Mutating an antibody Fv against a Microbulbifer antirepressor protein

The starting design was an antibody Fv, modelled with loops from both its heavy and light chains resting on helices and nearby loops of the target. That target was an antirepressor protein C-terminal domain-containing protein from Microbulbifer, possibly just one domain of it. Nothing here was measured experimentally; the structures and binding effects are all computational predictions.

Target sequence: MKKEKLFTITQAARTLEMGRNNLLKLLRNSDLLHSREPIRNSPTKAAVQQGLLVAENAEYKRGPVKVPYINTKVTSKGMVWIRDLIEKSSISQAS

Starting design: VH: QVQLVQSGAEVKKPGASVKVSCKASGYTFTSLPIHWVRQAPGQGLEWMGYINPGSGSTKYNEKFRGKATMTSDTSASTAYMELSSLRSDDTAVYYCARRLNYLSPFLYWGQGTTVTVSS VL: DIVMTQSPSTLSASVGDRVTITCKASQDVSIFLAWYQQKPGKAPKLLISDASTLESGVPSRFSGSGSGTEFTLTISSLQPDDFATYFCQQYLSLPKTFGQGTKLEIK

In silico complex, binder last:
Amino acid sequence: MKKEKLFTITQAARTLEMGRNNLLKLLRNSDLLHSREPIRNSPTKAAVQQGLLVAENAEYKRGPVKVPYINTKVTSKGMVWIRDLIEKSSISQAS
Amino acid sequence: QVQLVQSGAEVKKPGASVKVSCKASGYTFTSLPIHWVRQAPGQGLEWMGYINPGSGSTKYNEKFRGKATMTSDTSASTAYMELSSLRSDDTAVYYCARRLNYLSPFLYWGQGTTVTVSS
Amino acid sequence: DIVMTQSPSTLSASVGDRVTITCKASQDVSIFLAWYQQKPGKAPKLLISDASTLESGVPSRFSGSGSGTEFTLTISSLQPDDFATYFCQQYLSLPKTFGQGTKLEIK
Repeated sequence: MKKEKLFTITQAARTLEMGRNNLLKLLRNSDLLHSREPIRNSPTKAAVQQGLLVAENAEYKRGPVKVPYINTKVTSKGMVWIRDLIEKSSISQAS
Repeated sequence: QVQLVQSGAEVKKPGASVKVSCKASGYTFTSLPIHWVRQAPGQGLEWMGYINPGSGSTKYNEKFRGKATMTSDTSASTAYMELSSLRSDDTAVYYCARRLNYLSPFLYWGQGTTVTVSS
Repeated sequence: DIVMTQSPSTLSASVGDRVTITCKASQDVSIFLAWYQQKPGKAPKLLISDASTLESGVPSRFSGSGSGTEFTLTISSLQPDDFATYFCQQYLSLPKTFGQGTKLEIK
């Protein structure tokens, strides 16, 4: 079976034609991303279990030290879910 | 009903400019971008870019950067595209289009504006 | 840029025939692929979104399938109204790109 395409947050925002920080805020407010440090912007358990986001282990270097972090990716199902959420919110704001 | 109505056909000489209009109705004009798509005679479709009428921000296909300038007038619910320094290979039909929603293809299209550039 | 390549470029068929048009993407576009119908002098008409979702008011003889890099549009029993040019389009990445078109002609 072909592996599902994964989107970085930046790729997802570009595809949705919205700001990256606005997308992060949307996902946090929808309980798909954690809001608090040290795990801020990592996927919630609910997001992973629903197949909407993927938590990828990553590292960056700070001098000689490797520092681990979670690189959040969005699935195709996640992209559709985000689109549907935005559409639903726009309808709710009609009045 | 969502409707996009474009300005009429234009015939121009090389080196001139043209400004095509696209008047939107049936929805909140500032809520979604207006995209522009060109089709040269007997050719396929090329995406040119979009304007967000609310903010005025634009995104251009790099092919058309410097050639096309997209603007809008929110009080008139109208988007504009100006083509500068026209050449014969700018002869095409130019469409405005609006996507259905986010991450969607184009559901609503203007009727097209034919721009003919001839010496 | 993601290049969208359609085949065939021209297709001759008769009323009642089943036809299939193929669209290949140079990069993975997931399900974010649309099909349009265009008649001479008219704007494109959206038929299919998200690779397989039929737009409201489009006859059920039209169907789409595929994901990733290969997609098909199928017309199960051609009608006289179906003779037109068909375009695929990816909307995952900017610039948005279209296939070169497939002209469906009456035999």

Residues are numbered sequentially along each chain, without an antibody numbering scheme. In heavy CDR3, Leu103 lay against target Thr15, Leu16 and Met79, Asn101 met target Glu87, and Tyr102 touched target Ile86. Target Glu17 formed salt bridges with heavy Arg99 and light Lys96 and also contacted heavy Tyr50. Light Asp28, Ser30 and Phe32 met target Lys5, Ser76 and Val80, respectively. Light Asp50 paired with target Arg83, and light Leu92 rested on target Lys5 and Phe7. Each design below was made from, and compared with, the best one up to that point, called the reference.

The first design changed heavy asparagine 101 to glutamine. The asparagine had leaned on target Glu87 and hydrogen-bonded to it. For this mutation, predicted binding was much higher, and the design became the reference. Gln101 lay against both target Arg83 and Glu87, without the old hydrogen bond. Heavy Tyr102 gained contact with target Glu17, while light Lys96 lost its salt bridge and light Leu92 lost a backbone hydrogen bond to target Thr15. The extra methylene probably let the amide fit better along the target helix, though the rearrangements elsewhere may also have mattered.

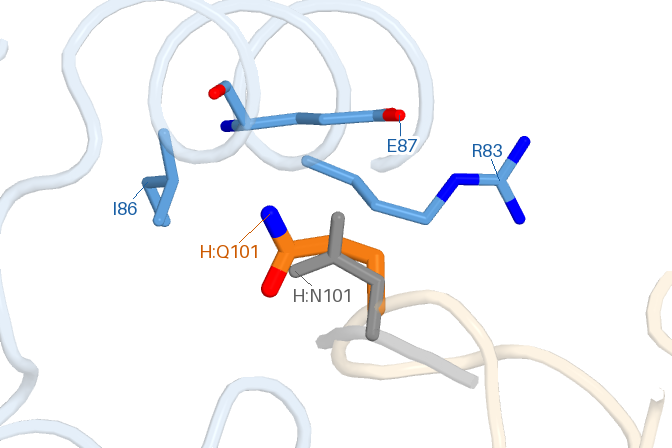
Heavy asparagine 101 to glutamine, with the old side chain in gray, the new one in orange, and target Arg83, Ile86 and Glu87 in blue. Throughout, dashed lines are the polar contacts of just the one model drawn; some don't hold up in repeat predictions, and the text doesn't count them.

Next came light serine 30 to threonine, in CDR1. In the reference, the serine touched target Lys5 and hydrogen-bonded to target Ser76. Swapped in, threonine severely impaired modelled binding and was dropped. It still touched Ser76, but the hydrogen bond and the Lys5 contact were gone. Its added methyl group may have kept the hydroxyl from pointing where serine's had.

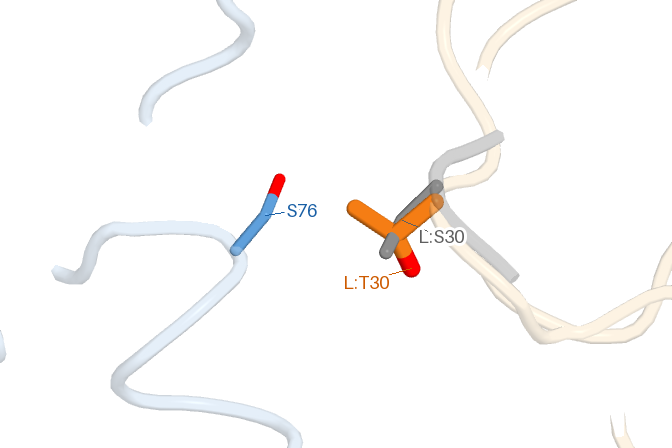
Light serine 30 to threonine beside target Ser76, with the old binder overlaid on the new pose.

Heavy leucine 103 to phenylalanine altered the residue seated on target Thr15, Leu16 and Met79, whose backbone hydrogen-bonded to target Arg83. Given this mutation, the Fv was expected to bind worse, so leucine stayed. The backbone bond survived and the ring touched Thr15, Met79 and Arg83, but it missed Leu16, and heavy Tyr102 came away from target Glu17. A flat ring apparently matched this largely hydrophobic patch less well than a branched aliphatic chain.

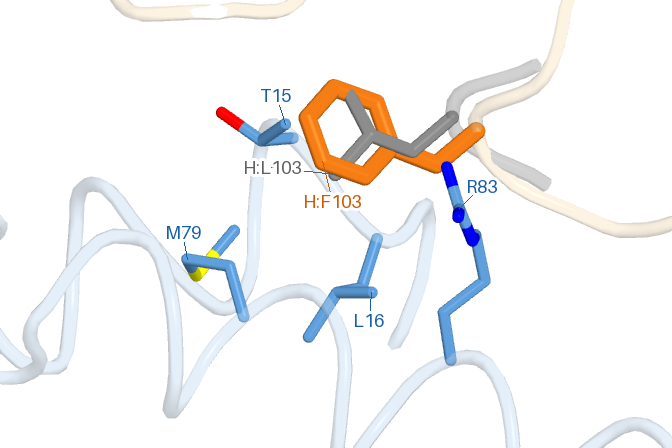
Heavy leucine 103 to phenylalanine, with target Thr15, Leu16, Met79 and Arg83.

Light isoleucine 31 to tryptophan replaced a CDR1 residue that only grazed target Val80. The predicted effect was much weaker binding, and the reference stood. The model could not place this variant reliably, so there were no trustworthy contacts to explain the result. The indole may simply have been too bulky.

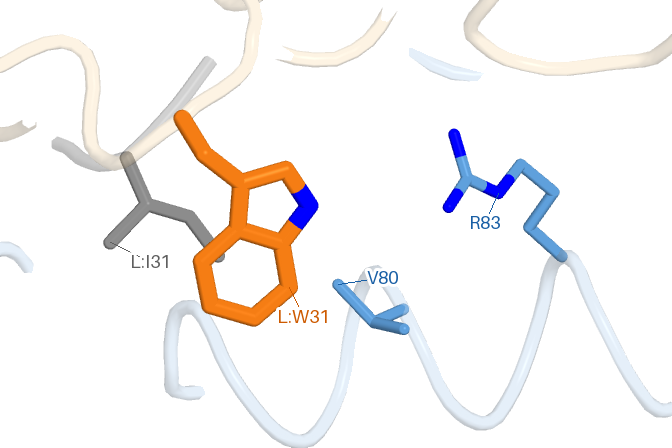
Light isoleucine 31 to tryptophan, with target Val80 and Arg83.

At the same spot on the edge of target Val80, the next design changed light isoleucine 31 to phenylalanine. Predicted affinity went down sharply, and isoleucine was kept. Phe31 lay against target Ser76 and Val80, so added contact did not mean a better design. Since both aromatics fared badly, isoleucine may have suited the available space or helped shape the loop.

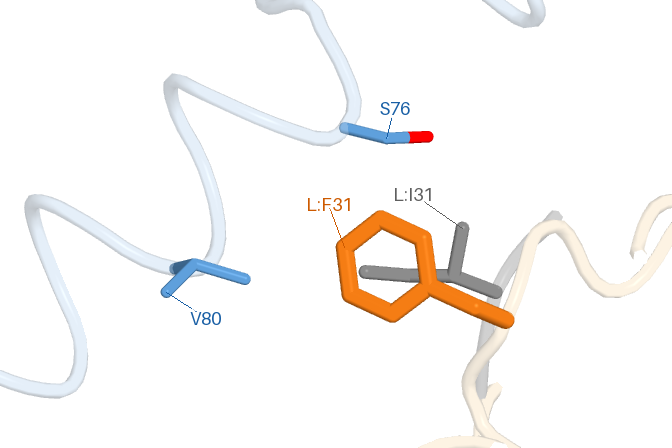
Light isoleucine 31 to phenylalanine, with target Ser76 and Val80.

Heavy leucine 103 to glutamine returned to the side chain covering target Thr15, Leu16 and Met79. With this mutation, the Fv was computed to bind far less readily, and leucine again remained. No dependable bound arrangement emerged. A polar amide would be costly to bury against Leu16 and Met79, and together with the phenylalanine result this suggested that both hydrophobicity and shape mattered here.

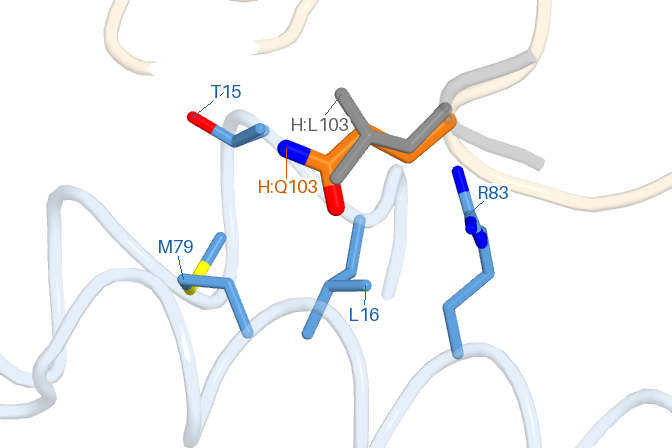
Heavy leucine 103 to glutamine, with target Thr15, Leu16, Met79 and Arg83.

Heavy serine 57 to histidine changed a CDR2 residue with no consistent target contact. Predicted binding for this design held about steady, and the reference was retained. Histidine found no lasting partner either, which probably explained the indifference.

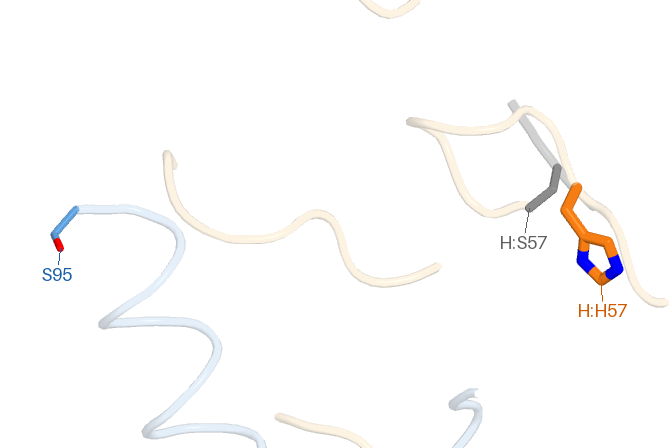
Heavy serine 57 to histidine, with target Ser95.

Light phenylalanine 32 to asparagine replaced the CDR1 ring that rested on target Val80. Introduced into the reference, it greatly impaired predicted binding and was set aside. Asn32 only brushed target Val80 and Arg83, and the Fv shifted on the target. Heavy Pro33 and His35 picked up target Glu17, the histidine with a hydrogen bond, but heavy Tyr102 lost that residue, heavy Leu103 lost target Thr15, and light Asp28 lost target Lys5. The ring seemed to provide a hydrophobic support that positioned both chains.

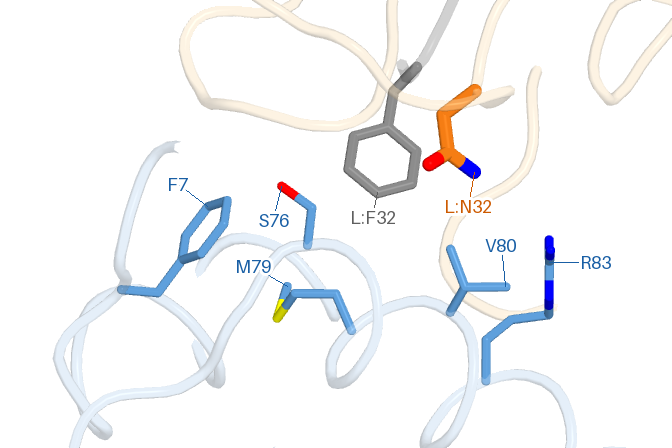
Light phenylalanine 32 to asparagine, with target Phe7, Ser76, Met79, Val80 and Arg83.

Light aspartate 28 to tyrosine changed a CDR1 residue lying against target Lys5. With tyrosine there, the Fv was predicted to bind far worse, so aspartate stayed. Tyr28 still touched Lys5 and even hydrogen-bonded to its backbone, while light Leu92 lost contact with that lysine. Removing a negative charge near the target's lysine-rich N-terminus may have cost more than the new bond returned.

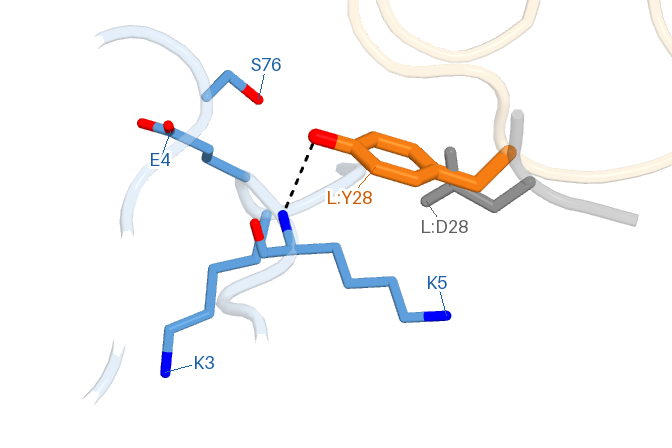
Light aspartate 28 to tyrosine, with target Lys3, Glu4, Lys5 and Ser76.

Light aspartate 50 to tyrosine, in CDR2, replaced the salt-bridge partner of target Arg83. The expected effect was that binding became much weaker, and the mutation was not kept. Tyr50 hydrogen-bonded to Arg83, as did the backbone of heavy Tyr102, and light Phe32 reached target Phe7. These neutral contacts apparently could not make up for the lost charge pair.

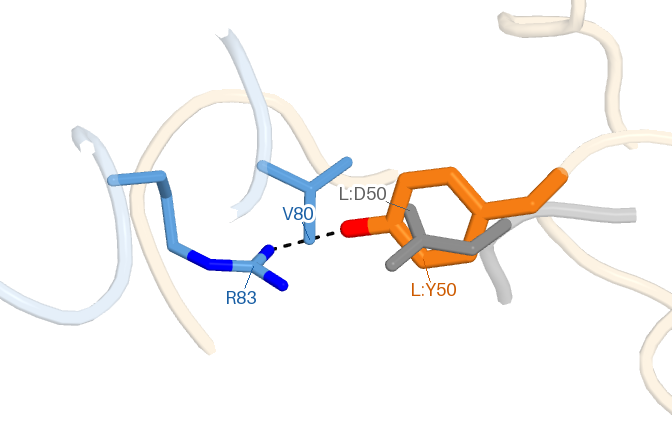
Light aspartate 50 to tyrosine, with target Val80 and Arg83.

Light aspartate 28 to glutamine revisited the neighbour of target Lys5. Predicted affinity for this variant fell steeply, leaving the reference unchanged. Gln28 kept the Lys5 contact and heavy Leu100 gained one with target Glu87, so the contacts alone did not explain the drop. Both glutamine and tyrosine were neutral and longer than aspartate, which pointed to its charge or short reach as the useful feature.

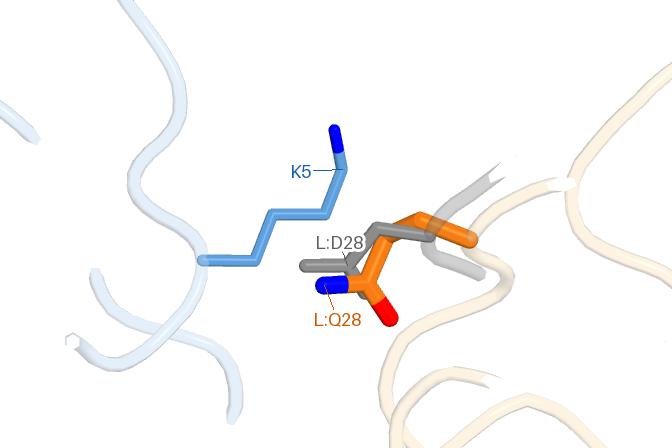
Light aspartate 28 to glutamine, with target Lys5.

Heavy tyrosine 102 to valine changed a CDR3 residue that touched target Glu17 in the reference. The mutated Fv was predicted to bind more readily and became the new reference, with heavy Gln101 carried along. Val102 kept the Glu17 contact and added target Leu16. The compact side chain probably sat closer in, extending the hydrophobic contact made by heavy Leu103 next door.

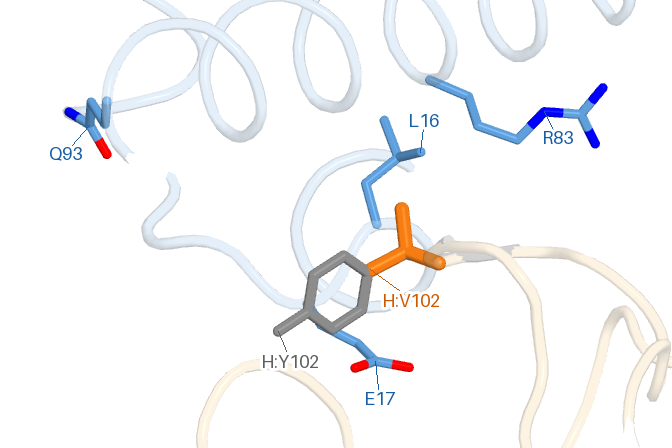
Heavy tyrosine 102 to valine, with target Leu16, Glu17, Arg83 and Gln93.

Heavy leucine 32 to lysine involved a CDR1 position that had no stable contact with the target. For this mutation, computed binding was higher, and it joined heavy Gln101 and Val102 in the reference. Lys32 formed a salt bridge with target Glu87. Its length and positive charge likely let it engage an acid that leucine could not use.

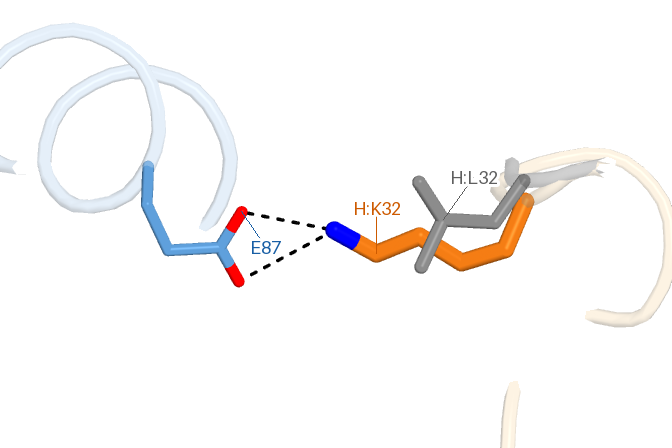
Heavy leucine 32 to lysine, with target Glu87.

Light serine 93 to glutamate changed a CDR3 residue without a regular partner on the target. Swapped into the reference, it did not appreciably alter predicted binding and was not carried forward. Glu93 made no persistent contact either, so its charge presumably had little to act on.

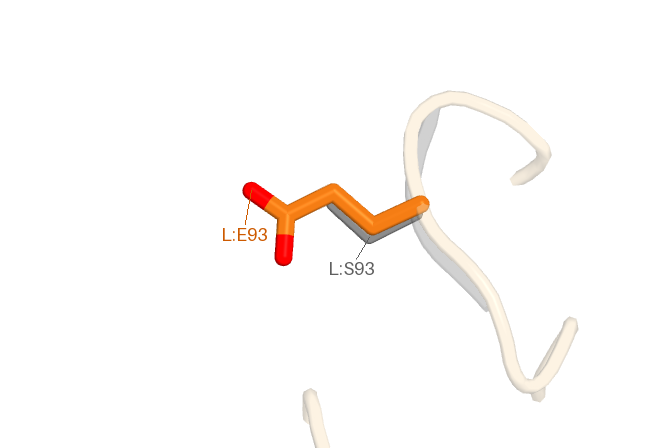
Light serine 93 to glutamate, with no target residue near enough to show.

Light leucine 94 to serine altered the adjacent residue, which also lacked a sustained target contact. Given serine, the Fv was expected to bind much as before, and the reference stood. Ser94 did not engage the target, and although light Ser30 lost touch with target Lys5, that seemed to matter little.

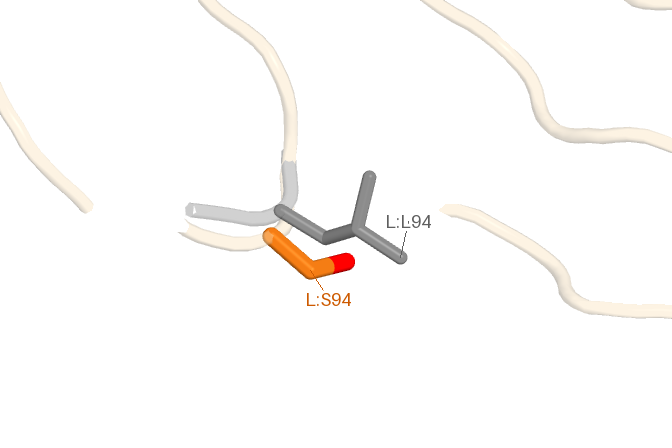
Light leucine 94 to serine, with no target residue near enough to show.

The best design overall combined heavy asparagine 101 to glutamine, heavy tyrosine 102 to valine and heavy leucine 32 to lysine, leaving the light chain unchanged. It was predicted to bind far better than the start. Its interface was modelled with confidence, and in it heavy Gln101 also hydrogen-bonded to target Asp84.

Final design: VH: QVQLVQSGAEVKKPGASVKVSCKASGYTFTSKPIHWVRQAPGQGLEWMGYINPGSGSTKYNEKFRGKATMTSDTSASTAYMELSSLRSDDTAVYYCARRLQVLSPFLYWGQGTTVTVSS VL: DIVMTQSPSTLSASVGDRVTITCKASQDVSIFLAWYQQKPGKAPKLLISDASTLESGVPSRFSGSGSGTEFTLTISSLQPDDFATYFCQQYLSLPKTFGQGTKLEIK

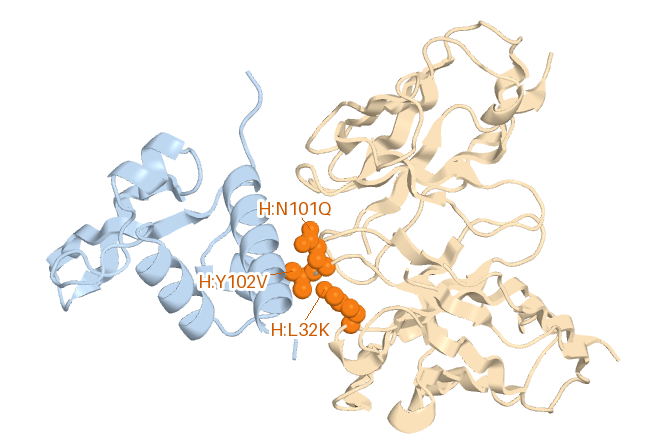
The whole final complex, with the target in pale blue, the binder in pale orange, and the side chains that differ from the start as orange spheres.

For this target, the predictions favored a closely fitted hydrophobic centre with complementary charges around it. The centre called for aliphatic side chains at heavy 102 and 103, valine and leucine, over target Thr15, Leu16 and Met79, and for light Phe32 on target Val80. Around it, the favored residues were heavy Lys32 for target Glu87, light Asp50 for target Arg83, light Asp28 beside target Lys5, the small hydroxyl of light Ser30 at target Ser76, and the longer amide of heavy Gln101 along target Arg83, Asp84 and Glu87. Heavy Arg99 on target Glu17 and light Leu92 on target Lys5 and Phe7 also remained in the interface, though neither was tested by mutation.

The predictions disfavored aromatics at light 31 or heavy 103, polar amides at light 32 or heavy 103, branching at light 30, and neutral replacements for light Asp28 or Asp50, even when those added contacts. The mutations tried at heavy 57 and light 93 and 94 made little predicted difference.